# Designing a minibinder against a Pseudonocardiaceae phospholipase

The surface this binder covers has two parts: a loop rich in aromatic rings and prolines, and the largely nonpolar face of a neighboring helix. The target is a phospholipase from Pseudonocardiaceae, and the binder is a 64-residue, three-helix protein.

Target sequence: MLIGKSTRESDVPNLLKRASVLSASALTAIVLGTGTAHAALTPAQLASVTDDYSFSKSLSQFNSIRDNRPYADQLDWSSDACSWSPDKPFGFDFKPACHRHDFGYRNNKRQGRWNADKKLRVDDKFKADMYSICGGNIACKGTANVYYAAVRKWGT

Starting binder: MTLREFAEMHAEDFGLNKEELEEVIEILYELENSDEDFDYDAKAIELLEKFLEAYLEWKHRKSQ

Modelled complex:
């Protein structure tokens, strides 16, 4: 509950316009009547996109994508942004990493793909993301280690 | 509650004397209010980690 719980600090970028990816395809507007045209992803495509955003994108790329909330009818972009932690611990801002961590938990659960191995991968990426925020700051990395231990223990 | 406020309230729970508590509070203040990278020794970092762990455990218990 505490870890991965959604907060009010999520920002919603509009990256739904990944339509540029669709410009080379003859994707028909089979979904007639939608006010905002977008191609629905198959379950396999949705899983692939989820894994790409969770593990392959850099953290900055992820959060630029998240700014636009692509596939919002199929992906859960909500996040509590580590509400279980201090509001502004030591001046370090781990919220970008928290957003991806929430994304990994929530979407893998929503897709029926959640298990211990997936949790470990998502938690490990969280640690790497926090380290990327820290750079060479040892106190920041120490903080990240504590956050990692917390999600390993209590993340659900 | 901030981590600094928590440390002030619970320092005795971690066996800190007054000098150690003042050191932790000063480190927390510097981290919260400075853009500079400070080079803290391993003991200072260990103290910060212990306080953060205790704080997160306290928050977890409060959320139950």
């Amino acid at each position: 509950m505490l870890i991965g719980k959604s907060t009010r600090e999520s920002d919603v970028p509009n990256l739904l316009k990944r339509a540029s990816v669709l410009s080379a395809s003859a994707l028909t507007a089979i979904v007639l009547g939608t006010g905002t045209a977008h191609a629905a992803l198959t379950p396999a495509q949705l899983a692939s996109v989820t894994d790409d955003y969770s593990f392959s994108k850099s953290l900055s790329q992820f959060n630029s994508i998240r700014d636009n909330r692509p596939y919002a009818d199929q992906l859960d972009w909500s996040s509590d942004a580590c509400s279980w932690s201090p509001d502004k611990p030591f001046g370090f801002d781990f919220k970008p990493a928290c957003h991806r961590h929430d994304f990994g938990y929530r979407n893998n659960k929503r897709q029926g793909r959640w298990n211990a191995d997936k949790k470990l991968r998502v938690d490990d990426k969280f640690k790497a993301d926090m380290y990327s925020i820290c750079g060479g700051n040892i106190a920041c990395k120490g903080t990240a280690n504590v956050y990692y231990a917390a999600v390993r223990k209590w993340g659900t | 509650m901030t981590l600094r406020e928590f440390a002030e309230m619970h320092a005795e729970d971690f066996g800190l004397n007054k000098e150690e508590l003042e050191e932790v509070i000063e480190i927390l203040y510097e981290l919260e209010n400075s853009d500079e990278d400070f080079d803290y020794d391993a003991k200072a970092i260990e103290l910060l980690e212990k306080f953060l762990e205790a704080y997160l455990e306290w928050k977890h218990r409060k959320s139950q």

At the start, the binder's third helix runs along the target helix from Ile138 to Trp154 and reaches the loop at Trp84, Pro86 and Phe90. Below, every residue numbered above 64 belongs to the target, and all others to the binder.

All structures and outcomes here are computed, not measured. Each design is compared with the reference, the best design so far.

## K18E + E26D + D41E

True or false: K18E + E26D + D41E strengthens predicted binding.

Prediction: False; binding gets weaker. These positions, in helices 2 and 3, make no steady target contact, yet the design cannot be placed reliably. Contacts do not explain why.

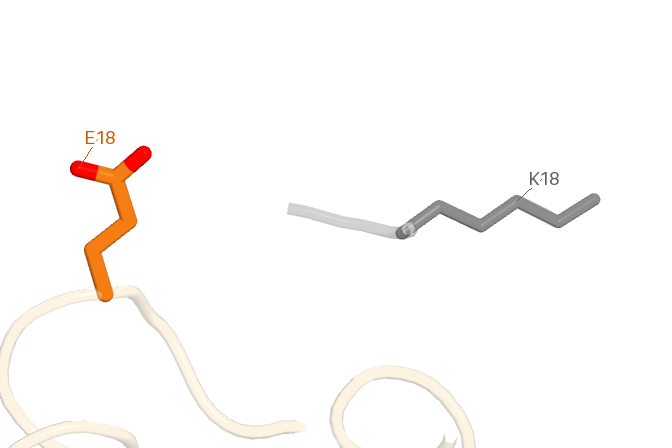
K18E laid onto the earlier pose, with no target residue close enough to draw; close-ups show old side chains gray, new ones orange and target residues blue. Each close-up shows one of several predicted models, with close polar atoms joined by dashes; some don't hold up in repeat predictions, and the text doesn't count them.

## L28W + D37Q + L52S

Does L28W + D37Q + L52S compromise modelled binding?

Prediction: Yes, severely, and no dependable pose emerges. In the reference, Leu28 touches Phe90, Asp37 hydrogen-bonds to Asn137, and Leu52 nestles among Phe90, Thr143, Val146 and Tyr147. Small, polar serine probably fills that greasy site poorly, though the other edits may contribute.

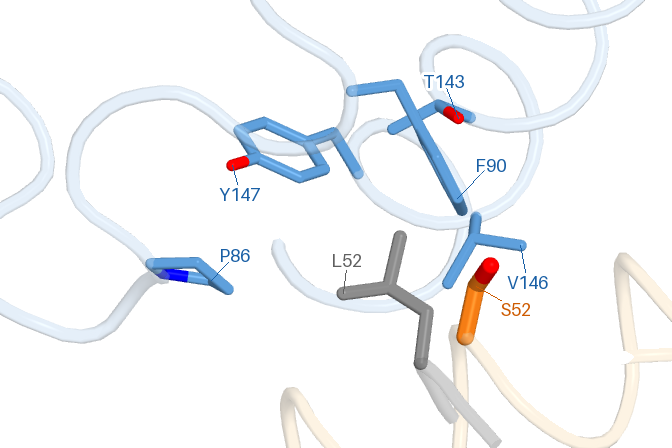
L52S with target Pro86, Phe90, Thr143, Val146 and Tyr147.

## D41E + I45P + E53K

Does D41E + I45P + E53K help, hurt or make no difference?

Prediction: It hurts, leaving the pose uncertain. In the reference's helix 3, Ile45 rests on Ile138, Glu53 grazes Val146, and Asp41 has no lasting contact. Proline is a plausible culprit because it interrupts a helix's backbone hydrogen bonds.

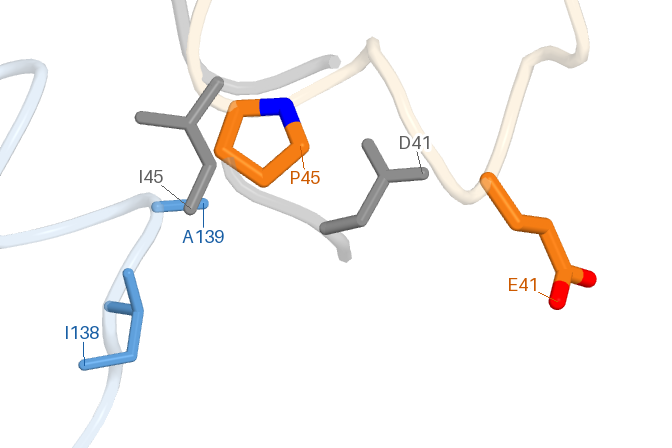
I45P and D41E with target Ile138 and Ala139.

## L48E

With L48E, does predicted binding drop?

Prediction: No, it climbs, and this design becomes the reference. Glu48 in helix 3 lies against Phe90 as leucine did, but the binder shifts. Leu3, Leu28 and Leu31 leave Phe90, His10 and Phe14 of helix 1 take over, and Phe14 also meets Pro86. The gain may come from this rearrangement, since a charged group is no natural partner for a nonpolar ring.

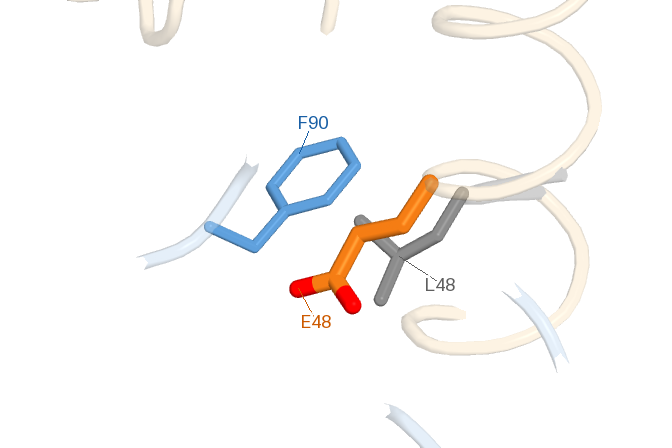
L48E with target Phe90.

## L56V

Is L56V better, worse or a tie?

Prediction: Worse. Leu56 in helix 3 spans target loop and helix, touching Trp84, Ser85, Val146 and Tyr147. Valine keeps only Trp84 and picks up Trp154. Elsewhere, Phe14 gains Pro89 while Glu49 loses Val146. The shorter side chain seems to bridge the two surfaces less well.

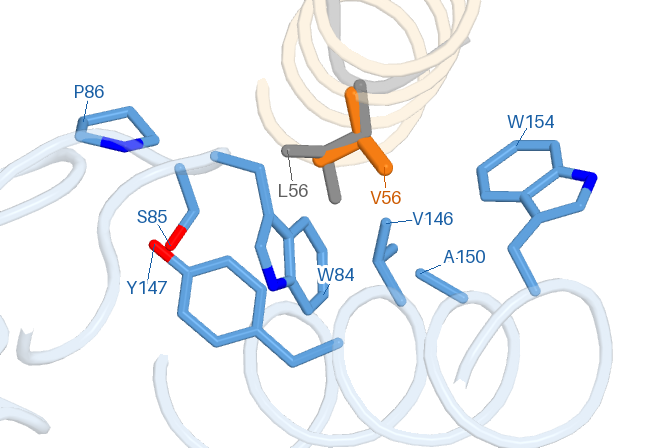
L56V with target Trp84, Ser85, Val146, Tyr147 and Trp154.

## H10F + E49I + L56M

Does H10F + E49I + L56M damage computed binding?

Prediction: It does; binding suffers. Phe10 keeps histidine's contact with Phe90. Ile49 retains Gly142 but loses Val146, which Glu53 now touches, and Met56 holds leucine's partners except Ser85. These losses may matter, but no edit can be singled out.

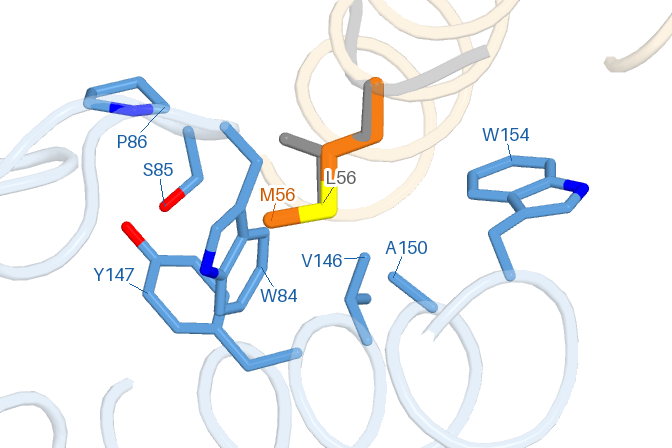
L56M with target Trp84, Ser85, Val146 and Tyr147.

## H60Y

True or false: H60Y strengthens predicted binding.

Prediction: False; binding weakens. Near the end of helix 3, histidine and tyrosine both lie against Trp154, so the contacts leave the loss unexplained. The smaller ring may simply fit better.

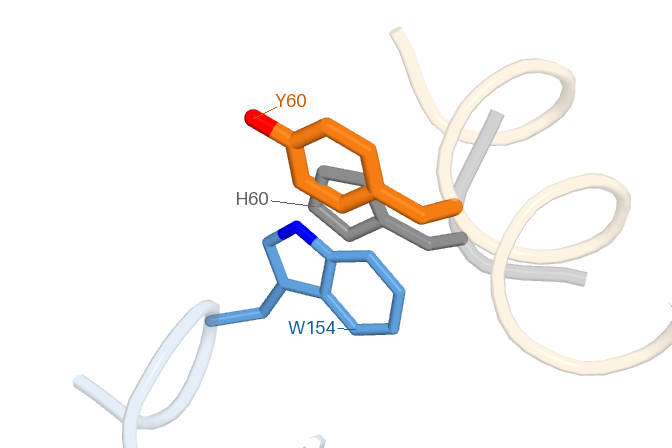
H60Y with target Trp154.

## E49D + E53D + L56M

Does E49D + E53D + L56M compromise modelled binding?

Prediction: Yes, badly, with no trustworthy pose. In the reference, Glu49 covers Gly142 and Val146, Glu53 brushes Val146, and Leu56 bridges loop and helix. Aspartate is shorter than glutamate and less suited to helices, so a pair may weaken helix 3. Met56 could also contribute.

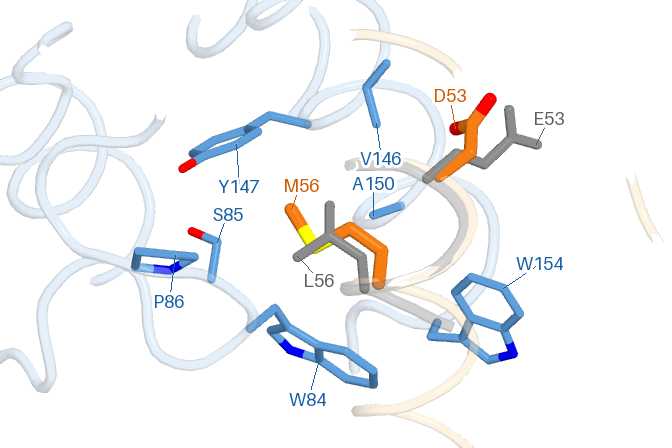
L56M and E53D with target Trp84, Ser85, Val146 and Tyr147.

## F14Y + E57Y + H60F

Does F14Y + E57Y + H60F help, hurt or make no difference?

Prediction: It hurts greatly, and the binder finds no convincing placement. The reference sets Phe14 against Pro86 and Phe90, and both Glu57 and His60 against Trp154. A hydroxyl at the first site or crowding at the second could be responsible.

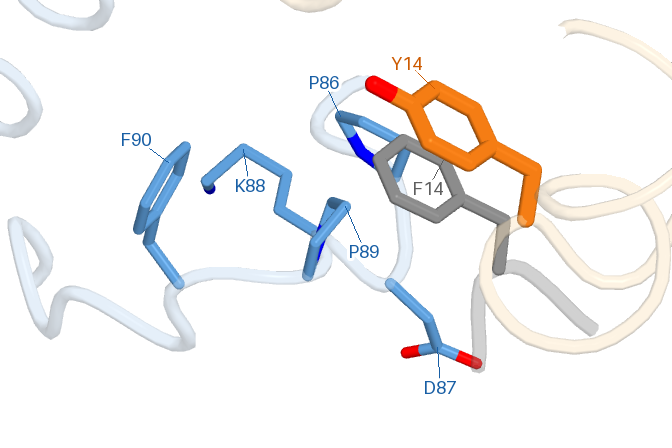
F14Y with the target loop from Pro86 to Phe90.

## H10M + L52M + L56F

With H10M + L52M + L56F, does predicted binding drop?

Prediction: Yes, steeply, and the pose is unresolved. His10 gives up its ring beside Phe90, and both leucines that link target loop and helix are replaced. The new side chains are all hydrophobic, which suggests that shape matters as well as greasiness.

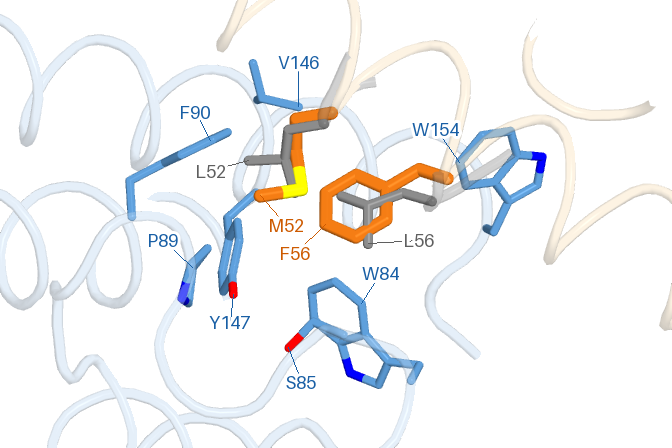
L56F and L52M with target Trp84, Phe90, Val146 and Tyr147.

## F51L + L52I + H60L

Is F51L + L52I + H60L better, worse or a tie?

Prediction: Far worse. Leu51 meets Phe90 more fully than phenylalanine did, and Ile52 trades Pro86 for Pro89. Other contacts appear, including a backbone hydrogen bond from Asp13 to Lys88. However, positions 60 and 57 both let go of Trp154, and Leu56 loses Tyr147. Loosening this end of helix 3 may outweigh the gains.

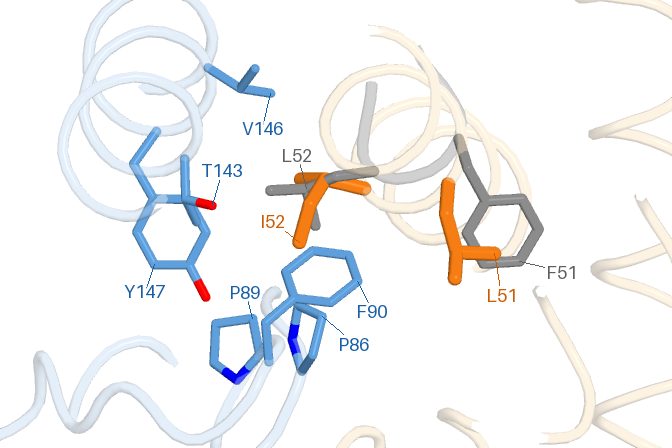
L52I and F51L with target Pro86, Pro89, Phe90, Thr143, Val146 and Tyr147.

## N33P

Does N33P damage computed binding?

Prediction: It doesn't; binding improves, and Pro33 joins the reference. Neither asparagine nor proline makes steady target contact from this binder loop. Proline may stiffen the connection between helices 2 and 3, though the contacts offer no explanation.

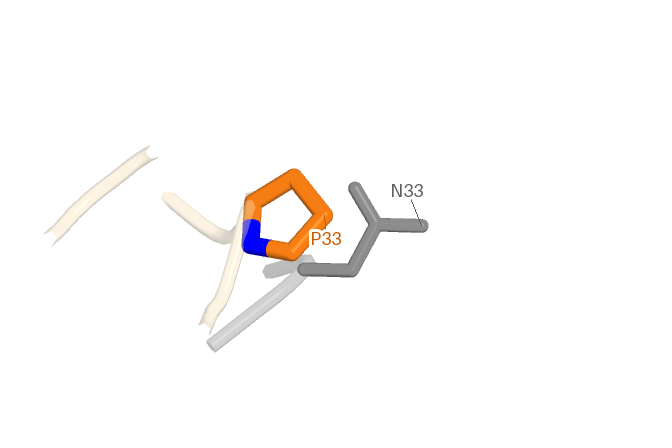
N33P, with no target residue near enough to draw.

## E20D + D41E + F51Y

True or false: E20D + D41E + F51Y strengthens predicted binding.

Prediction: True, binding improves, and all three edits carry forward. Tyr51 settles against Phe90, which Phe51 only skimmed, while positions 20 and 41 stay off the interface. Closer ring packing is a reasonable explanation, but it is not tested alone.

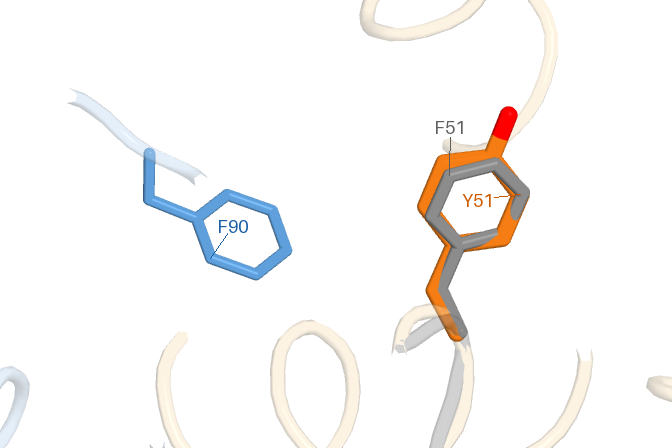
F51Y with target Phe90.

## E49L

Does E49L compromise modelled binding?

Prediction: Yes, heavily. Leucine touches Gly142 and Val146 just as glutamate does, but His10 and Tyr51 lose Phe90, and Phe14 loses Pro89. Glutamate may help set the binder's angle so that these rings reach the target loop.

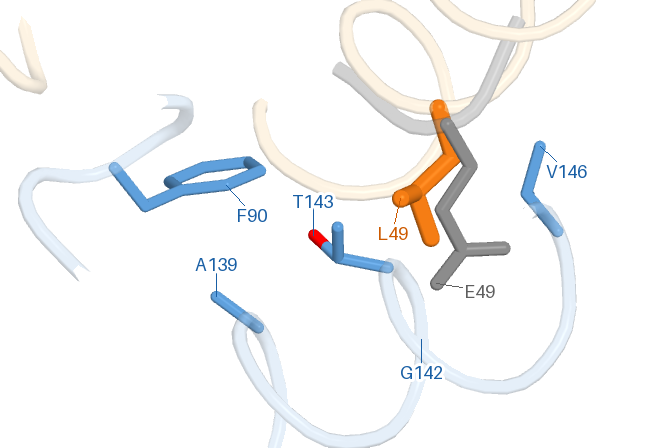
E49L with target Phe90, Gly142 and Val146.

## F14R + E49Q + E57D

Does F14R + E49Q + E57D help, hurt or make no difference?

Prediction: It hurts greatly. Arg14 exchanges packing on Pro86, Pro89 and Phe90 for a salt bridge to Asp87. Gln49 hydrogen-bonds to the Ala139 backbone but loses Val146, while Asp57 stays on Trp154. The binder shifts, taking His10 and Tyr51 off Phe90 and bringing Ile45 onto it. The new polar bonds apparently cannot repay the lost packing.

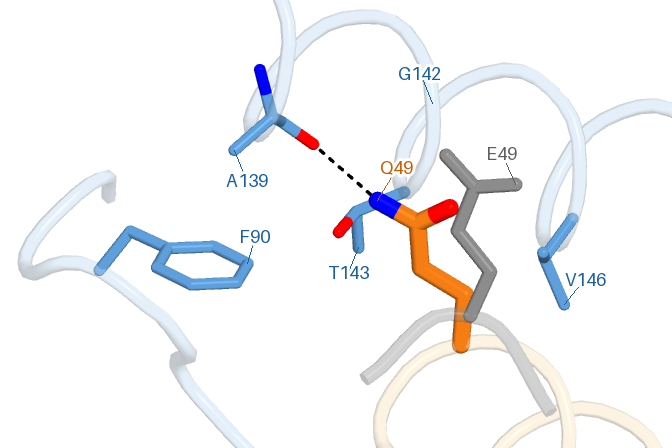
E49Q with target Phe90, Ala139, Gly142 and Val146.

## H10Y + E32F + Y51F

With H10Y + E32F + Y51F, does predicted binding drop?

Prediction: No, it climbs, and this becomes the reference. Tyr10 and the restored Phe51 both contact Phe90, while loop position 32 remains off the target. Phe6 also reaches Phe90, and Ile45 returns to Ile138. A fuller aromatic cluster may explain the gain, and the Tyr51 hydroxyl appears dispensable here.

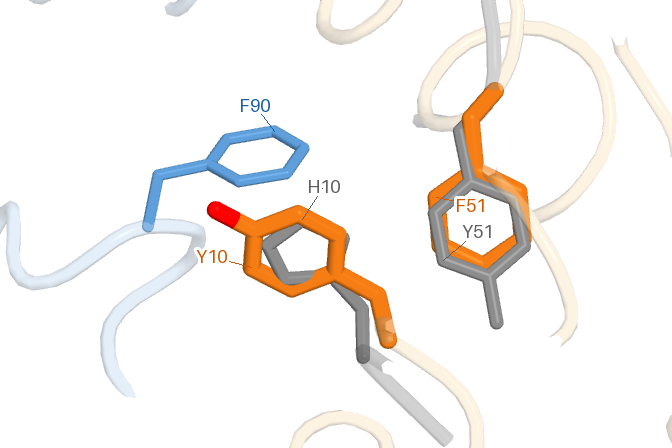
H10Y and Y51F with target Phe90.

## What this target wants from a binder

The best design is this last one, H10Y + E20D + E32F + N33P + D41E + L48E relative to the start. It is predicted to bind far better than the starting binder, with a confidently modelled interface.

Final binder: MTLREFAEMYAEDFGLNKEDLEEVIEILYELFPSDEDFDYEAKAIELEEKFLEAYLEWKHRKSQ

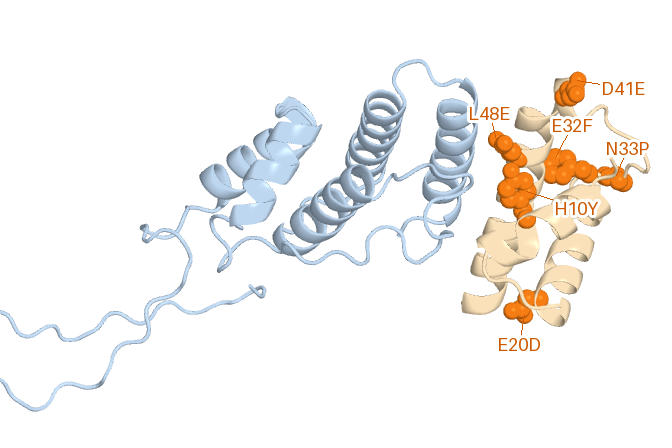
The final complex, with the target pale blue, the binder pale orange and side chains that differ from the start as orange spheres.

On the target loop, the predictions favor surrounding Phe90 with rings, here Phe6, Tyr10, Phe14 and Phe51, together with glutamate rather than leucine at 48. Phe14 also covers Pro86 and Pro89, Tyr55 rests on Pro86, and Lys59 lies against Trp84.

Along helix 3, they favor Ile45 on Ile138, Glu49 over Gly142 and Val146, Leu52 against Thr143, Val146 and Tyr147, Leu56 on Trp84 and Ser85, and Glu57 and His60 on Trp154. Single edits support the choices at 48, 49, 56 and 60, as well as Pro33 in the binder's loop. The evidence for other positions comes from combined edits or from contacts alone.

The predictions argue against proline within helix 3, reshaping the two central leucines, and trading ring packing for polar bonds. They also discourage adding hydrophobic bulk for its own sake: E49L and H60Y both keep their local contacts and still weaken predicted binding.